Mutating a minibinder against an SRPBCC family protein

The target is an SRPBCC family protein from Candidatus Woesearchaeota archaeon.

Target sequence: MGIITQQINLDAGIEKVWSFITHPDNFPKYVYGYSGGGAISSHKTGLGATYEWYGKIGPLKLKSVEEVVAWEKHKRVAYRGKLFGIAFNSSMDVKKMRKNQTQLRVSIQYSIPWLLGGKITDTLLIQKIVQSYVSHSLDQLRIIISHDSRSQ

Starting binder sequence: SSEDELYDLKIFMYFEVENPDRLTRFANKPGLSKERIISKIKEEIPEVESVELIGVEELVDGIFIAQAKVKFKDGKVKEMVFFLSLKPKKQ

The two are predicted to dock like this:
């Protein structure tokens, strides 16, 4: 069982941050390792929205199907899904800090499955990979939000 | 060789893969030779007879993924990935 949590401040109001980070059309813009996908449910956001996405780690082709299992508008969204057969739960929590500054907290909880023909000997290094992918995604998000904050 | 004395190379995760993309490059870092990677695979999995490395790519700083076709002593051949950590040794 692995758990990571990271937090950043974004230079935009909570409504703008929330609408950007939760809409699947924006996932390709900030999610590190994302190479394609979209909503597969009839509604694109909110409880029960379901997404399919594809990505790559080296030669590994990733497919994930994720479902929104908690939705508190302008507060919290939580996801349940699988990646490489690995079950995970993740969340994004937002909090107003000031006018035009929003704190974003990301949490990912994942389990380690049976590996066919394989082994895992250092889970801290696996955690480092996950942390680095999340950190890169949050850095990209900060850049995007900074550029968009002027007249919106 | 002498770079092996300066860097620790460790396999920390590996598994079989089906229908992977093909890596086209071998990352060039001190202590990350093909020969050393093959040696580490054979140490980790005593049942391995031979290894054909396909490619090695850096994922994040100091962490690499190696793609290989692995022949086992029982004659089976499997395509596998190996996650590697490369760290400078302490002085």
């Amino acid at each position: 069982m692995g758990i990571i949590t990271q937090q950043i401040n974004l230079d935009a109001g909570i409504e703008k941050v929330w609408s950007f980070i939760t809409h699947p059309d924006n996932f390709p813009k900030y999610v590190y390792g994302y190479s394609g996908g979209g909503a597969i449910s009839s509604h694109k956001t909110g409880l029960g929205a379901t997404y399919e996405w594809y990505g790559k780690i080296g030669p590994l082709k990733l497919k994930s199907v994720e479902e929104v299992v908690a939705w508190e508008k302008h507060k919290r969204v939580a996801y349940r899904g699988k990646l490489f057969g690995i079950a995970f739960n993740s969340s994004m929590d937002v909090k107003k800090m000031r006018k035009n500054q929003t704190q974003l907290r990301v949490s990912i909880q994942y389990s380690i499955p049976w590996l066919l023909g394989g082994k895992i000997t250092d889970t801290l290094l696996i955690q480092k990979i996950v942390q680095s992918y999340v950190s890169h995604s949050l850095d990209q998000l900060r850049i995007i939000i900074s550029h968009d904050s002027r007249s919106q | 060789s002498s770079e092996d004395e300066l860097y620790d190379l460790k396999i920390f995760m590996y598994f079989e893969v089906e229908n992977p993309d093909r890596l086209t490059r071998f990352a060039n870092k001190p202590g990350l030779s093909k020969e050393r990677i093959i040696s580490k695979i054979k140490e980790e999995i005593p049942e391995v007879e031979s290894v054909e490395l396909i490619g090695v790519e850096e994922l994040v700083d100091g962490i690499f993924i190696a793609q290989a076709k692995v022949k086992f002593k029982d004659g089976k051949v499997k395509e596998m990935v190996f996650f590697l950590s490369l760290k400078p040794k302490k002085q």

Every structure and binding outcome described here is predicted by computation, not measured.

Step 1. What does M13F + L23I do, in the binder's first strand and the loop after it?

Result: Computed binding goes down, and the starting design stays. Binder Met13 touches the target's Leu115, Ile120 and Ile126, whereas Phe13 misses Leu115. Binder Ile23 keeps target Pro59 but loses Gly58. A rigid ring and a β-branched side chain may fit less closely, though either mutation could be responsible.

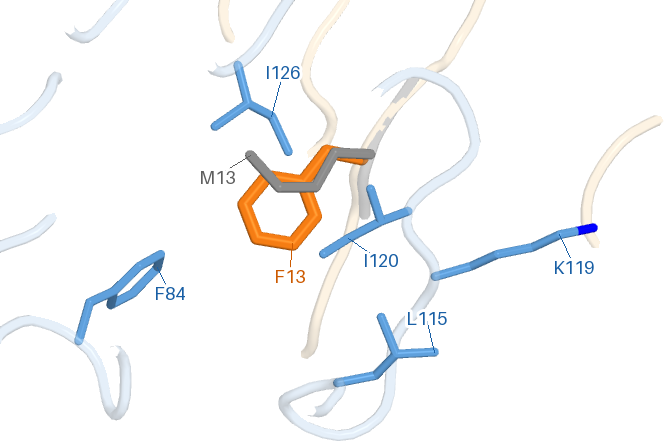
M13F, with the old side chain in gray, the new in orange, and target residues including Leu115, Ile120 and Ile126 in blue. In every panel, a dashed line is a polar contact in that particular model; the text follows the consensus of the predictions, so the two can differ.

Step 2. How does M13L + F83E fare, in the first and fourth strands?

Result: It scores far below the starting design. No reliable complex emerges, so the new contacts are unknown. Binder Phe83 originally rests against target Ile129, and a charge beside that nonpolar residue is plausibly costly, but replacing binder Met13 may also matter.

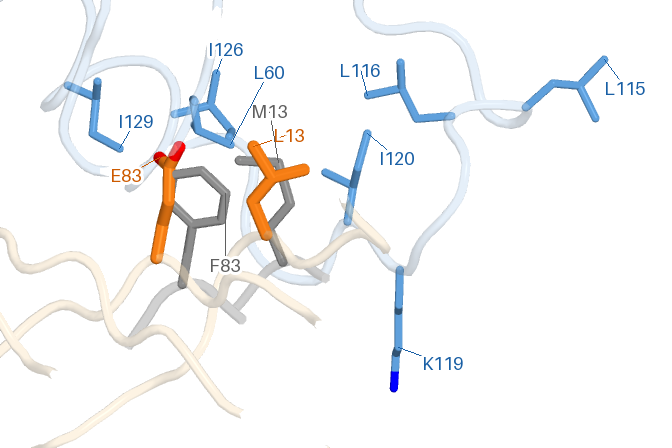
M13L + F83E, with target residues including Leu115, Ile126 and Ile129.

Step 3. What follows from F12Y + E57S, in the first and second strands?

Result: Predicted affinity falls sharply. Binder Phe12 sits among target Leu125, Ile126 and Ile129. Tyr12 leaves both isoleucines and meets target Asp122, which loses its salt bridge to binder Lys10. The hydroxyl may suit this oily patch poorly, although the effect of binder Ser57, which has no lasting contact, is not separated.

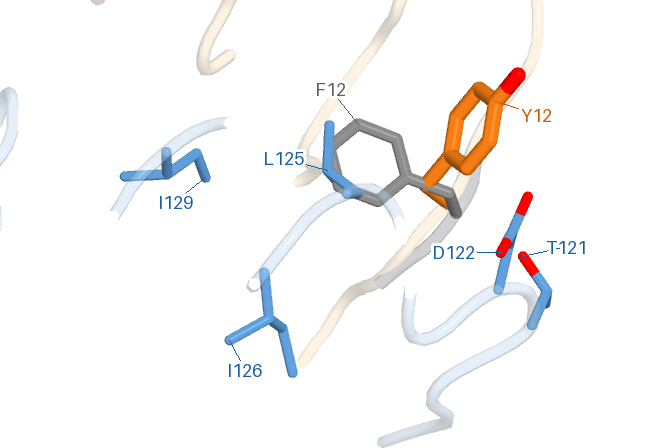
F12Y, with target Asp122, Leu125, Ile126 and Ile129.

Step 4. What about N19Q + I63W, in the loop and the third strand?

Result: Predicted affinity rises, and both mutations enter the best design so far. Like the isoleucine it replaces, binder Trp63 touches target Lys128 and Ile129, but it also reaches Leu125 and hydrogen-bonds to Ser132. Binder Gln19 gives up the hydrogen bond from Asn19 to target Lys61. A broad ring with an NH donor seems well suited to this helix, though neither mutation is tested alone.

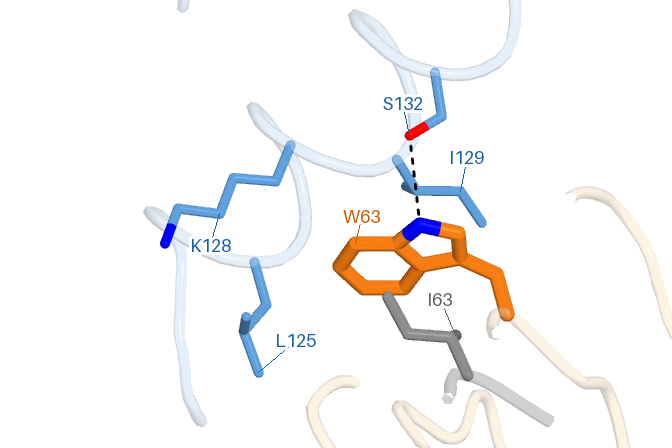
I63W, with target Leu125, Lys128, Ile129 and Ser132.

Step 5. What is the effect of E57A, in the second strand?

Result: The predicted effect is strongly negative, and the mutation is dropped. Binder Glu57 only grazes target Gly58, yet the alanine variant cannot be placed reliably on the target. The contacts do not explain this.

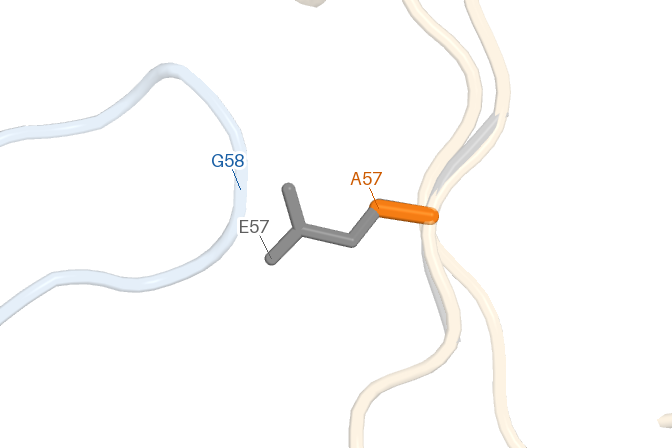
E57A, overlaid on the earlier design's pose, with target Gly58.

Step 6. How does M80S + V81E, in the fourth strand, compare?

Result: It scores far below the best design so far, and its binding arrangement is uncertain. Binder Met80 hardly reaches target Gly117, while binder Val81 lies against target Leu60. Putting a carboxylate into that hydrophobic contact is a likely penalty, but the serine may contribute.

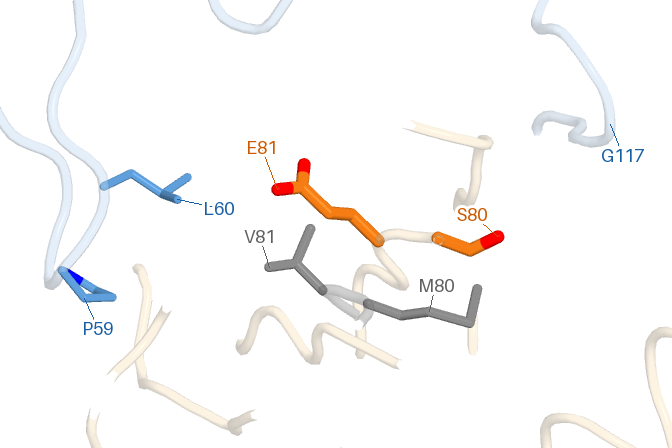
M80S + V81E, with target Pro59, Leu60 and Gly117.

Step 7. What happens with the loop mutations D21S + L23M?

Result: The pair is predicted to be deleterious. Binder Asp21 shares a backbone hydrogen bond with target Pro59 and a salt bridge with Lys61. Ser21 keeps the former and adds another bond to Pro59, but loses Lys61. Binder Met23 preserves the leucine's contacts with target Gly58 and Pro59, so the missing charge is the more visible suspect.

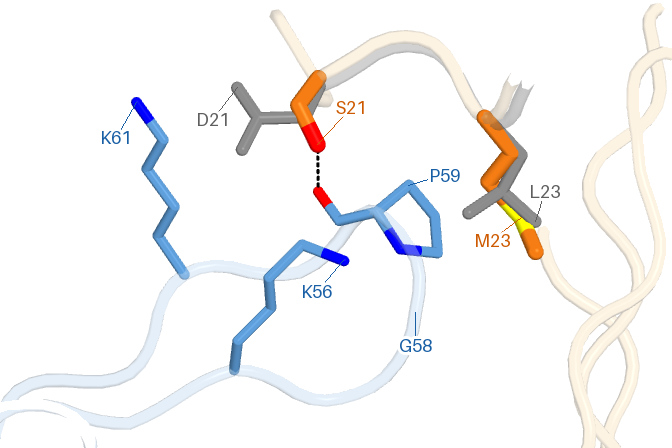
D21S + L23M, with target Gly58, Pro59 and Lys61.

Step 8. What does L23T + V60L do, in the loop and the second strand?

Result: Computed binding goes down steeply, and the pair is discarded. Binder Thr23, shorter and more polar than leucine, loses hold of target Gly58 and Pro59. Binder Leu60 keeps the valine's contacts with target Tyr32, Ser132 and Tyr133 but misses His136. The hydrogen bond from binder Trp63 to target Ser132 also disappears. This step alone cannot divide the blame.

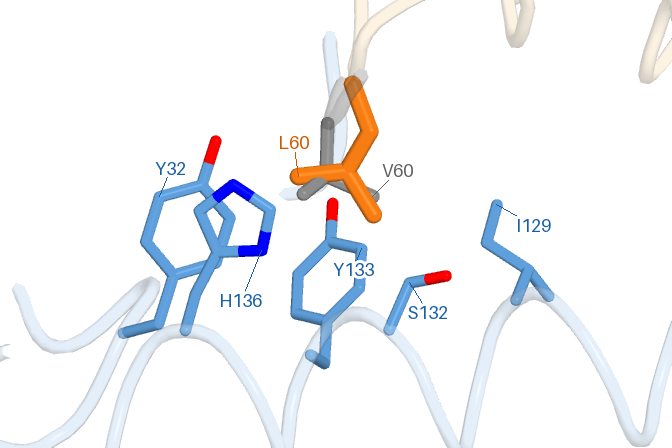
V60L, with target Tyr32, Ser132, Tyr133 and His136.

Step 9. How does D61Y fare, in the second strand?

Result: Predicted affinity falls. Binder Asp61 just brushes target His136, and the larger Tyr61 finds no stable partner. Aspartate may better suit the turn between the binder's strands, but the contacts offer little explanation.

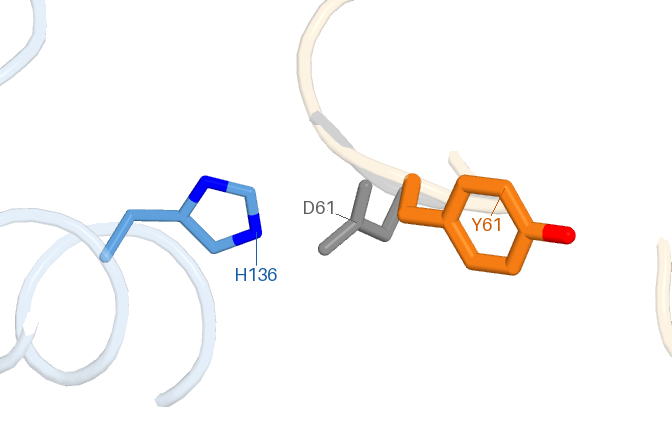
D61Y, with target His136.

Step 10. What comes of D21P, in the loop?

Result: It is predicted to be strongly deleterious. Binder Pro21 only skims target Pro59 and Lys61, losing both the backbone hydrogen bond and the salt bridge. Nearby, binder Pro20 parts from target Pro59, and binder Leu23 from target Gly58. Proline has neither a backbone NH nor a charge, and its ring probably reshapes the loop.

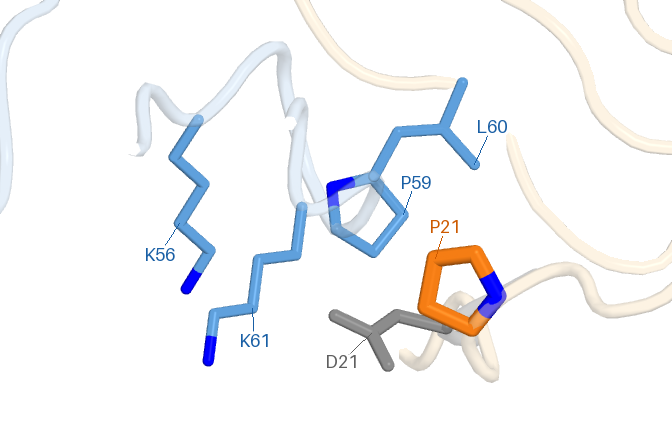
D21P, with target Lys56, Pro59, Leu60 and Lys61.

Step 11. What does F12A do, in the first strand?

Result: It scores far below the best design so far. Binder Ala12 retains the backbone hydrogen bonds to target Thr121 and Asp122 and still touches Leu125, but cannot reach Ile126 or Ile129. Binder Trp63 also loses its bond to target Ser132. Backbone pairing apparently cannot make up for leaving this hydrophobic patch unfilled.

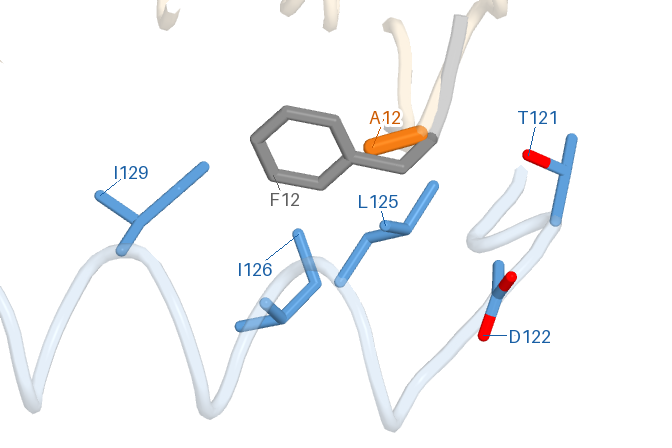
F12A, with target Thr121, Asp122, Leu125, Ile126 and Ile129.

Step 12. What about D21A + W63K, in the loop and the third strand?

Result: Computed binding goes down greatly, leaving no trustworthy model of the complex. Alanine cannot form binder Asp21's salt bridge to target Lys61. Lysine replaces the ring covering target Leu125 and Ile129 and would bring a positive charge near Lys128. Either change could be damaging.

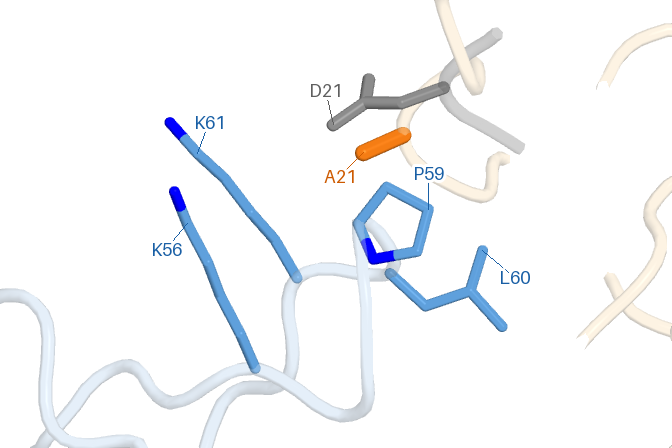
D21A, with target Lys56, Pro59, Leu60 and Lys61.

Step 13. How does I11L, in the first strand, compare?

Result: It is predicted to be about neutral, and binder Ile11 stays. Both residues hydrogen-bond to target Thr121 through the backbone, which may be why exchanging similar side chains matters little.

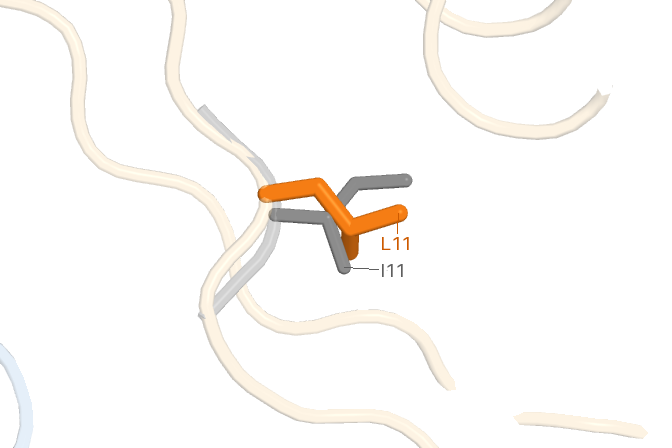
I11L, with no target residue near enough to draw.

Step 14. What does V60L do on its own?

Result: The predicted effect is positive, and V60L joins the best design so far. Binder Leu60 touches target Tyr32, Ser132, Tyr133 and His136, as valine does, and its extra carbon may fill this aromatic site better. Binder Glu44 also gains contact with target Thr121, and binder Ser85 with target Leu125. This suggests that the loss in step 8 comes from L23T or from the combination.

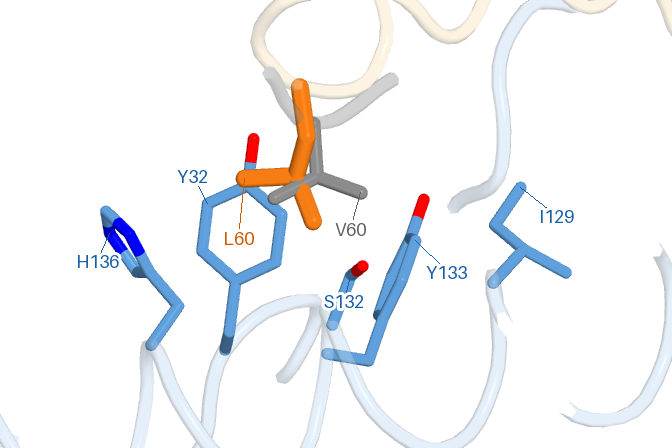
V60L, with target Tyr32, Ser132, Tyr133 and His136.

Step 15. What happens with L59Y, in the second strand?

Result: Predicted affinity falls sharply. Binder Leu59 touches target Ile57 and makes a backbone hydrogen bond to Tyr32. Tyr59 keeps Ile57 and adds target Ile129 and Tyr133, but the hydrogen bond is lost, and binder Leu60 leaves target His136. The bulkier ring may gain its contacts by displacing the strand.

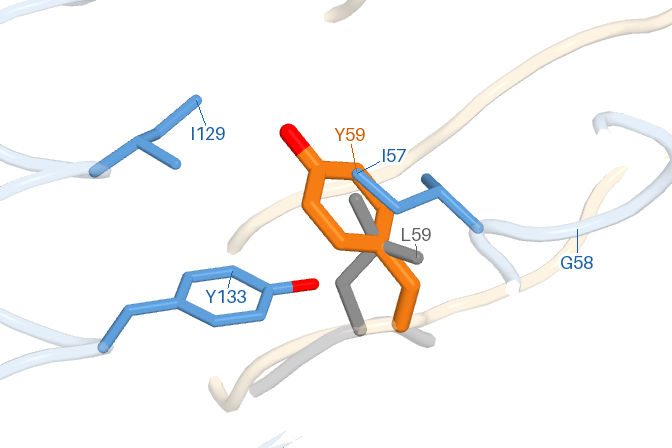
L59Y, with target Ile57, Gly58, Ile129 and Tyr133.

The best design overall carries N19Q + V60L + I63W. It scores above the starting design, and its interface is predicted with confidence.

Final binder sequence: SSEDELYDLKIFMYFEVEQPDRLTRFANKPGLSKERIISKIKEEIPEVESVELIGVEELLDGWFIAQAKVKFKDGKVKEMVFFLSLKPKKQ

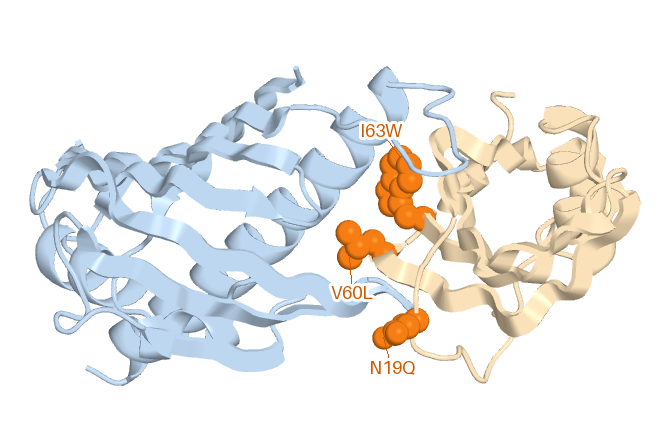
The whole final complex, with the target pale blue, the binder pale orange and the mutated side chains as orange spheres.

The predictions favor a binder whose first strand pairs with the target's loop from Leu116 to Asp122, through the backbones of binder Phe12, Tyr14 and Glu16. Along the adjoining target helix, they favor hydrophobic side chains of matching size: binder Phe12 reaching target Ile126 and Ile129, binder Leu60 among target Tyr32, Tyr133 and His136, and probably binder Trp63, which combines packing with a bond to target Ser132. Around target Pro59, they favor binder Asp21, with its backbone bond and salt bridge, and probably Leu23.

The predictions disfavor alanine at binder position 12, proline at 21 and tyrosine at 59. Paired mutations also suggest avoiding charges at the hydrophobic binder positions 63, 81 and 83. Binder Glu57 and Asp61 appear worth keeping despite their faint contacts, since the replacements tried lower computed binding.